# Designing a minibinder for proteophosphoglycan from Fulvimarina pelagi

Target sequence: MMNDTNRTDSAGLAALAARAEGASATGAPVERWNPPYCGKIDMRIARDGRWFYQGSPIERPSLVRLFASVLKVEGDGETYLVTPVEKLIITVEDAHFIAVEVARHLEGEEPALTFRTNIGDLVTAGPDHAIELPDVLDDAFTPYLLVRAGLRAKLSRPVAMEVAEWLEKDADGIFLRSGGVRFAGPKGGLADE

Starting binder: QVNYPRLISAMIRALERHMSGELNDDQLDEEIEKLEVMPAEVIRLSDEAVAAEARRRGLLPPQ

Predicted structure:
Amino acid sequence: MMNDTNRTDSAGLAALAARAEGASATGAPVERWNPPYCGKIDMRIARDGRWFYQGSPIERPSLVRLFASVLKVEGDGETYLVTPVEKLIITVEDAHFIAVEVARHLEGEEPALTFRTNIGDLVTAGPDHAIELPDVLDDAFTPYLLVRAGLRAKLSRPVAMEVAEWLEKDADGIFLRSGGVRFAGPKGGLADE
Amino acid sequence: QVNYPRLISAMIRALERHMSGELNDDQLDEEIEKLEVMPAEVIRLSDEAVAAEARRRGLLPPQ
């Protein structure tokens, strides 16, 4: 009953990440654009990462990827679809993406965690892609990974459990190392045991 | 003629045509491919020049 896309061997995902390293996971150059606000559109990214337009699911992955390529979070905290000439607010219930796979590998002597999102982006946690490792809330450890343009991926429960296995502890507390960065972990540890 | 200043509207229209049954999955993928390939000219144009031209053509609301 194996789902290869969810349980890709760490060597396989690491190899894909290495091949993509020079061509970073990118959307359109939305950071350069400051278009006029053109209103809100009835588009919603649900807590489970599914997309809806006027209440109907958008099920074609290629179309979801195209919409996702023009997402941007602005300083008002709102999520926009943007082009050079227009921007429209959409509704995001939690995170913009779901991290559905992770692999731990080495870049030199340092560990690196590379994630694959539900839309196919490959992102290595590090200086450009921070990971938040919050305290357990409602018996769940739910990290968030910065992907691009203010957009975040929520770690799925299986991926969060894999990340939890790689937390380290020293005299200063719990932490996760990736991409040459030490990310502060949950202060109270995990209650997942 | 590529109507690149209205990319979001074009994406929404393709989605609506698919939801209505006007486009099947393969036809939608063809529309998406057209929208994913931005002309090199668009990439090289400054954002301001693109917006100004779109307003001149009536493809965007005036400032």

Every structure here is computed and every binding outcome is inferred from those structures, with nothing measured.

## 1. Asp47Ser

Binder Asp47, in helix 2, hydrogen-bonds to target Trp33. How does a shorter, uncharged serine compare?

Predicted binding is about the same. Ser47 makes no lasting contact, so the hydrogen bond seems dispensable. The starting design remains the reference, the best so far and the basis for the next candidate.

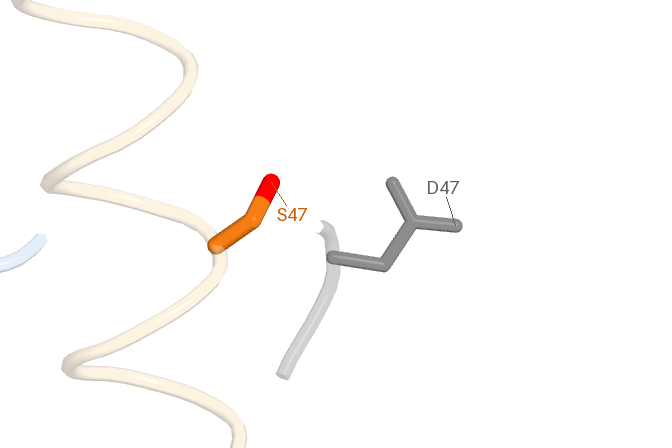
Asp47Ser, with the old binder overlaid on the new pose, the old side chain gray, the new orange, and no target residue (blue in close-ups) near enough to draw. These views use one predicted model apiece and draw its polar contacts as dashes; the text follows the consensus of the predictions, so the two can differ.

## 2. Leu35His

Binder Leu35, in helix 2, rests against target Leu66. What happens with a polar ring here?

Predicted affinity holds steady, and the reference stays. His35 only grazes Leu66, but the binder shifts and its Leu7 reaches that residue, perhaps compensating.

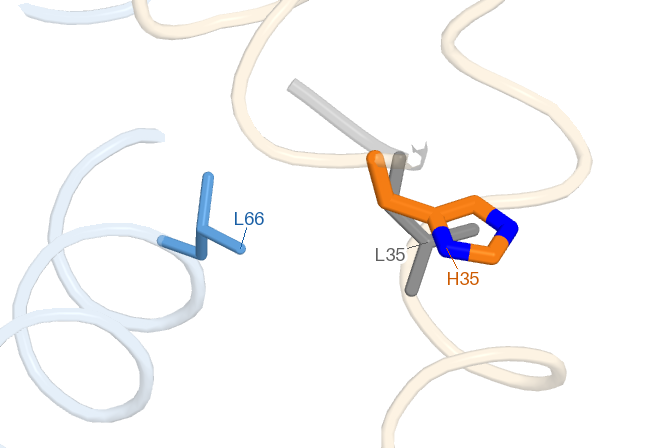
Leu35His beside target Leu66.

## 3. Ser9Gly

Binder Ser9, in helix 1, has no stable contact with the target. Does removing its side chain matter?

Predicted binding is stronger, and this candidate becomes the reference. Gly9 makes no stable contact either, and binder Leu28 loses touch with target Leu63, so the contacts leave the gain unexplained.

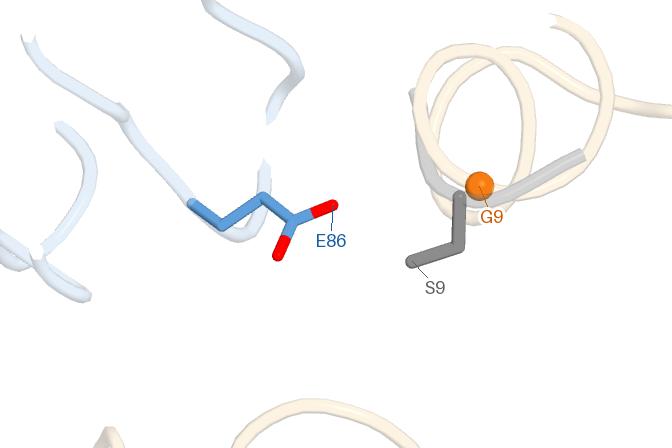
Ser9Gly near target Glu86.

## 4. Tyr4Asn and Met19Leu

Tyr4, in the binder's opening loop, lies against target Ala28, Pro29, Trp33 and Pro84. Binder Met19, in helix 1, touches target Tyr53. How do asparagine and leucine fare?

The pair is predicted to impair binding and is dropped. Asn4 has no steady partner, while Leu19 meets target Ser56 instead of Tyr53. Losing the ring's broad nonpolar surface is a plausible cause, though either replacement could contribute.

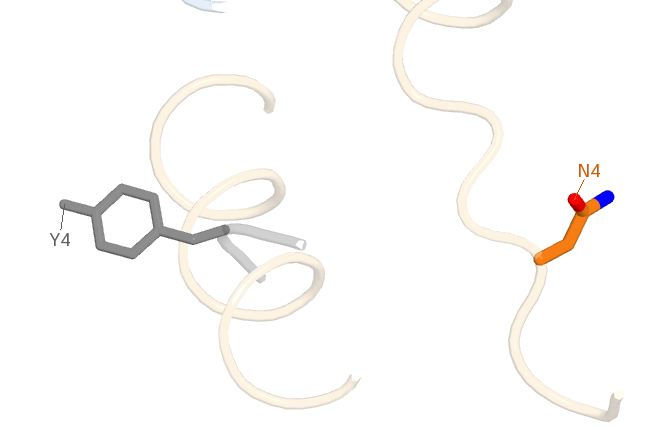
Tyr4Asn, with the old binder overlaid on the new pose and no target residue near enough to draw.

## 5. Leu15Phe and Leu35Glu

Binder Leu15, in helix 1, nestles among target Tyr53, Ile58, Leu63 and Phe67, while binder Leu35 touches target Leu66. What do a ring and an acid do in their places?

Predicted affinity decreases sharply, so the reference stands. The binder shifts, and Phe15 trades Phe67 for target Ser56 and Pro57, while Glu35 loses Leu66. The ring may fit poorly, and a carboxylate is an unlikely partner for leucine, but their effects cannot be separated.

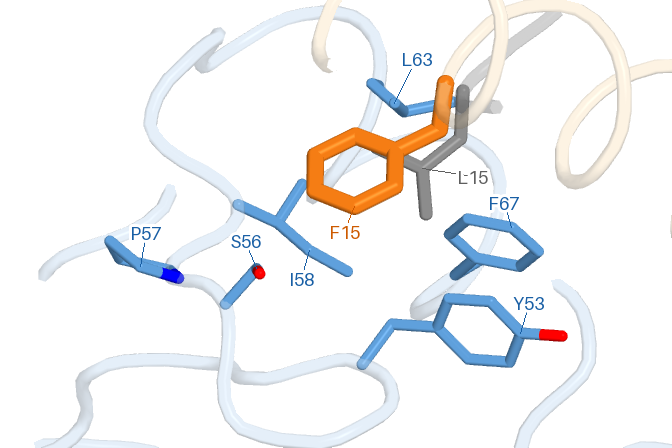
Leu15Phe among target Tyr53, Ser56, Pro57, Ile58, Leu63 and Phe67.

## 6. Leu35Lys

Binder Leu35 again starts against target Leu66. What does a long, positively charged side chain do?

The result is a predicted loss, and Leu35 stays. Lys35 still touches Leu66, but neighboring binder Glu36 no longer does. Since histidine is tolerated, a full charge beside this nonpolar residue may be the difficulty.

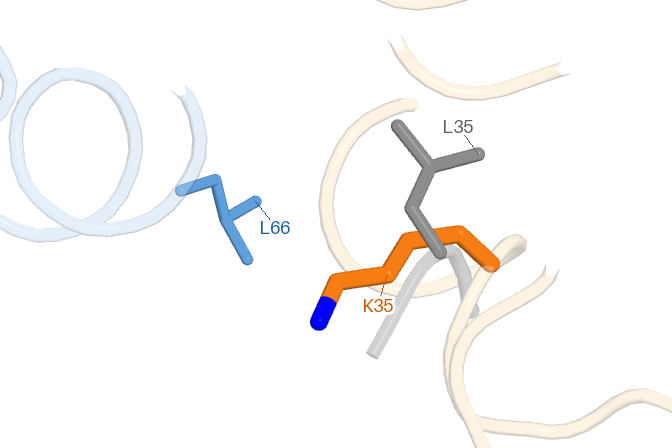
Leu35Lys beside target Leu66.

## 7. Ala54Leu

Binder Ala54, in helix 2, touches target Val85. Does more nonpolar bulk make a difference?

Predicted binding is essentially unchanged, and the reference keeps alanine. Leu54 meets the same valine and finds no other partner, so its extra carbons apparently add little.

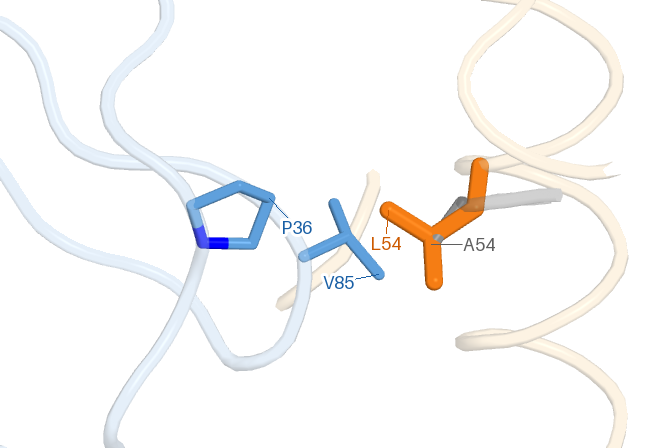
Ala54Leu near target Pro36 and Val85.

## 8. Met11Phe

Binder Met11, in helix 1, sits against target Leu66 and Phe67. How does an aromatic ring suit this patch?

Predicted binding is weaker, and the candidate is set aside. Phe11 keeps both partners, but binder Ile8 loses target Val82 as other contacts form. A rigid ring may settle here less easily than flexible methionine.

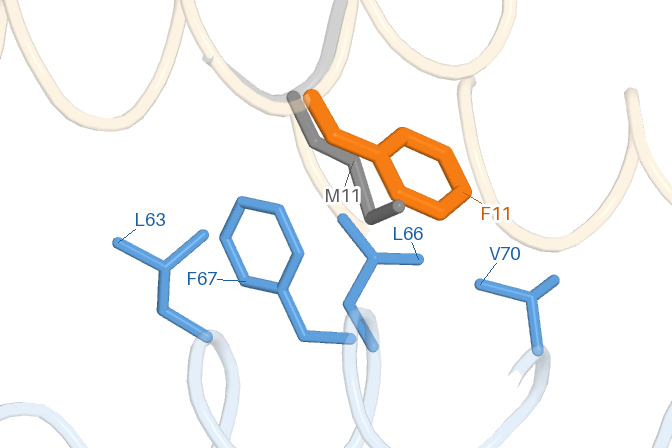
Met11Phe with target Leu63, Leu66, Phe67 and Val70.

## 9. Asp29Glu and Ile32Leu

In binder helix 2, Asp29 forms a salt bridge with target Arg60, and Ile32 touches target Ser62 and Leu63. What follows when both change shape but keep their chemistry?

A large predicted loss follows, and neither is kept. Glu29 retains the bridge and hydrogen-bonds to Ser62, but Leu32 touches only Leu63 and the binder shifts. Side-chain length and branching may govern how this helix seats.

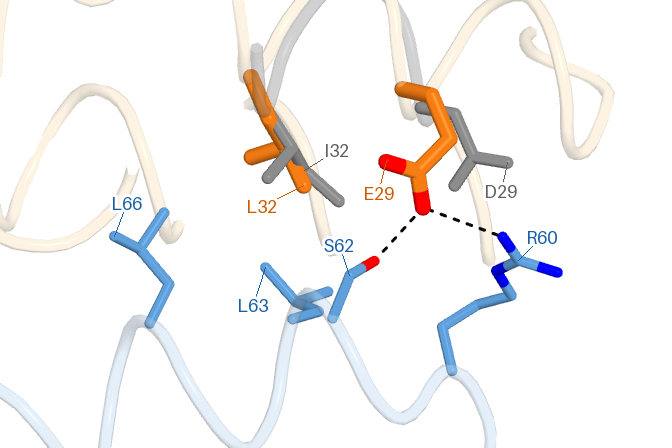
Asp29Glu and Ile32Leu with target Arg60, Ser62, Leu63 and Leu66.

## 10. Ile8Asp and Asp29Gln

Binder Ile8, in helix 1, contacts target Leu81, Val82, Thr83 and Leu88, while binder Asp29 pairs with target Arg60. What if one position gains a charge and the other loses one?

Predicted binding is far weaker, and the reference is retained. The candidate has no reliable pose, so its contacts are unknown. Burying an acid among nonpolar residues is probably costly, and glutamine cannot form a salt bridge.

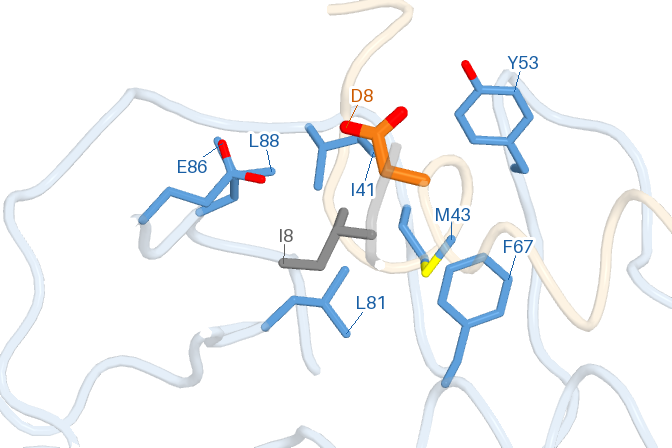
Ile8Asp overlaid on the reference pose, with target residues including Tyr53, Phe67, Leu81 and Leu88.

## 11. Leu15Asp and Asp25Arg

Binder Leu15 occupies the patch around target Leu63 and Phe67. Binder Asp25, in helix 2, leans on target Arg60 and forms a salt bridge with it. How do these charged replacements fare?

They are predicted to impair binding severely and are discarded. No trustworthy pose emerges. Asp15 would bring charge into an oily patch, and Arg25 would face a like charge, so either could be responsible.

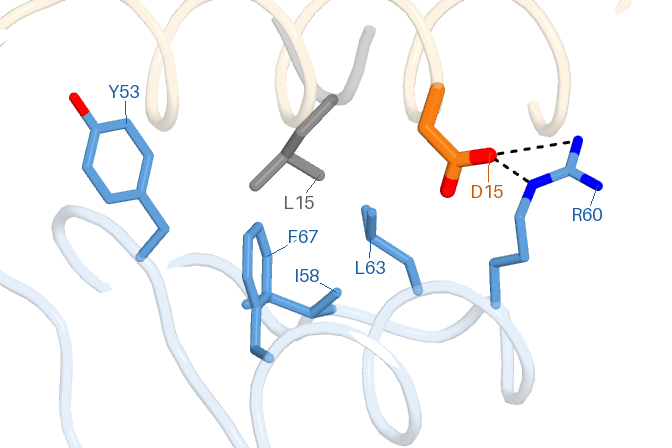
Leu15Asp with target Tyr53, Ile58, Arg60, Leu63 and Phe67.

## 12. Tyr4Pro

Binder Tyr4 spans target Ala28, Pro29, Trp33 and Pro84. What does proline's compact ring do there?

Predicted affinity decreases, so tyrosine stays. Pro4 touches target Pro84 and Val85 but leaves the other partners behind. As with asparagine, a smaller side chain probably covers too little of this surface.

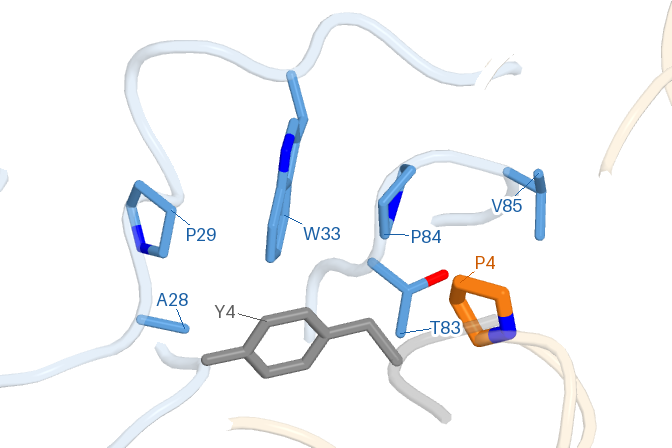
Tyr4Pro with target Ala28, Pro29, Trp33, Thr83, Pro84 and Val85.

## 13. Pro5Val and Leu7Arg

Pro5, in the binder's opening loop, touches target Val85, and binder Leu7, in helix 1, just brushes target Val70. How do valine and arginine compare?

Together they bring a predicted loss and are not carried forward. Val5 keeps Val85, and Arg7 hydrogen-bonds to target Ser69, but the binder shifts and its Glu36 leaves target Leu66. The new bond may not offset the altered packing or a looser loop.

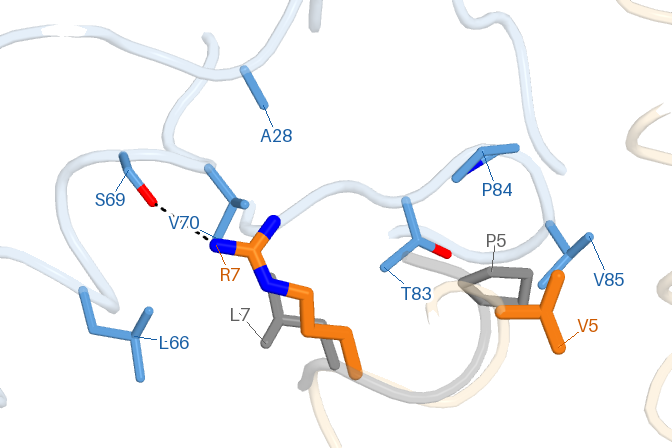
Pro5Val and Leu7Arg with target residues including Ser69, Val70 and Val85.

## 14. Glu16Phe and Arg57Asn

Binder Glu16, in helix 1, both rests on and hydrogen-bonds to target Tyr53. Binder Arg57, in helix 2, scarcely reaches target Glu86. What do phenylalanine and asparagine bring?

Predicted affinity decreases greatly, leaving the reference in place. The pose is too uncertain to read. Phenylalanine cannot reproduce the hydrogen bond, a plausible cause, although losing the arginine may also matter.

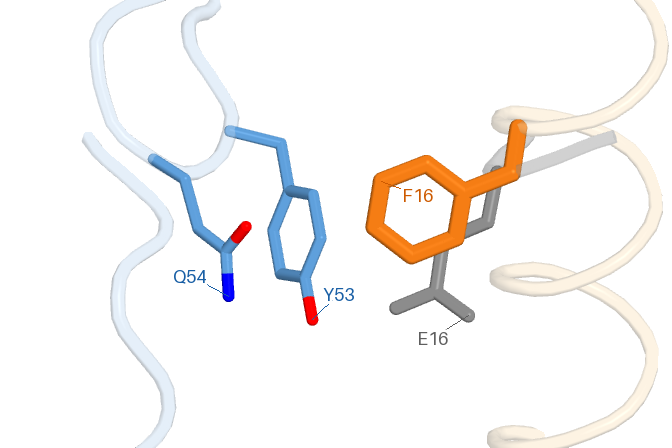
Glu16Phe beside target Tyr53 and Gln54.

## 15. Leu15Tyr and Val50Ile

Binder Leu15 touches target Tyr53, Ile58, Leu63 and Phe67, and binder Val50, in helix 2, meets target Pro84. What happens when both grow?

Predicted binding is weaker, and both are dropped. Tyr15 hydrogen-bonds to the backbone of target Pro57 but, like Phe15, loses Phe67. Ile50 only skims target Trp33, and the binder's Tyr4, Pro5 and Ile8 each lose a contact. The added bulk may push the binder out of position.

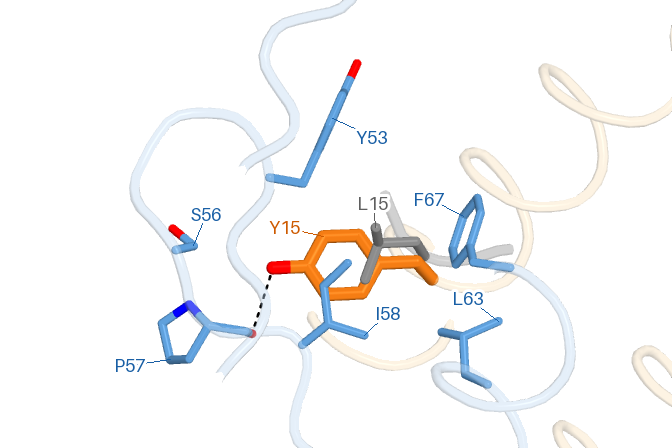
Leu15Tyr among target Tyr53, Ser56, Pro57, Ile58, Leu63 and Phe67.

## 16. Pro39Tyr and Ser46Asp

Binder Pro39 and Ser46, both in helix 2, have no lasting target contacts. What do a large ring and an acid do here?

The result is a large predicted gain, and this candidate becomes the reference. Tyr39 lies against target Ala28, Leu66, Ser69 and Val70 and hydrogen-bonds to the Ala28 backbone. Asp46 forms a salt bridge with target Arg32, hydrogen-bonds to target Trp33, and touches that ring and Pro84.

The binder also shifts, pairing its Arg6 with target Glu86. Both replacements appear to complement the surface they reach, and removing proline may steady the helix, but neither is tested alone.

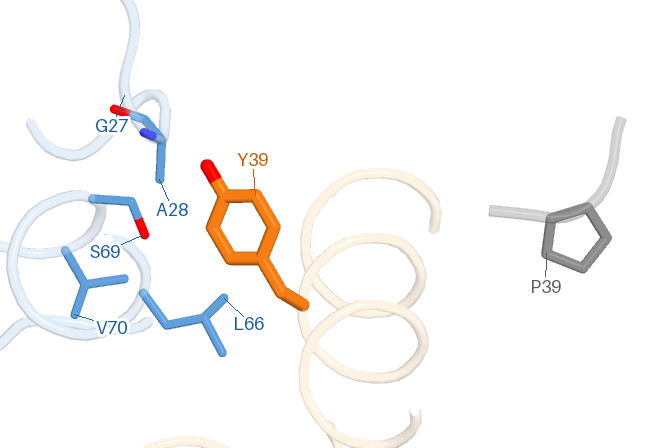
Pro39Tyr, with the old binder overlaid on the new pose, near target Gly27, Ala28, Leu66, Ser69 and Val70.

## 17. Ile12Ser

Binder Ile12, in helix 1, contacts target Ile41, Tyr53 and Phe67. How does a small polar residue compare?

Predicted affinity barely moves, and the reference keeps isoleucine. Ser12 retains only Tyr53, so the contacts do not explain the tolerance. The rest of the interface may now suffice.

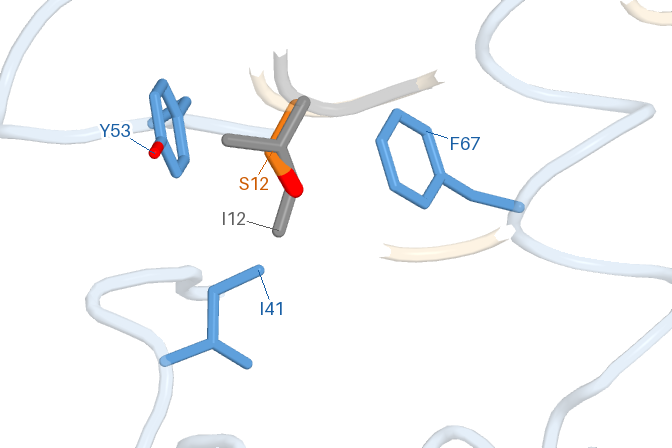
Ile12Ser with target Ile41, Tyr53 and Phe67.

## What this target wants from a binder

The best design carries Ser9Gly, Pro39Tyr and Ser46Asp. It has a confidently modelled interface and far stronger predicted binding than the start.

Final binder: QVNYPRLIGAMIRALERHMSGELNDDQLDEEIEKLEVMYAEVIRLDDEAVAAEARRRGLLPPQ

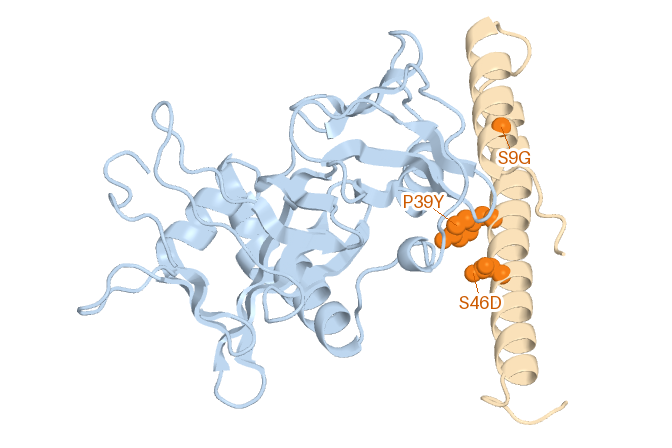
The final complex, with the target pale blue, the binder pale orange and side chains that differ from the start as orange spheres.

The predictions favor nonaromatic, hydrophobic side chains at binder positions 8, 11 and 15, covering the target surface around Leu63, Phe67 and Leu81. They also favor keeping Tyr4 in the binder's loop, Glu16 against target Tyr53, and Gly9, for reasons the contacts do not reveal.

Along binder helix 2, they favor Asp25 and Asp29 facing target Arg60, with Ile32 nearby. The largest predicted gain comes from tyrosine at 39, over target Leu66 and Val70, together with aspartate at 46, beside target Arg32 and Trp33. Binder positions 12, 47 and 54 tolerate the replacements tried.

The predictions argue against a ring at binder position 11, proline at 4 and lysine at 35. With less certainty, because these replacements come in pairs, they also discourage acids at 8 or 15, rings at 15 or 16, and removing the negative charges that face target Arg60.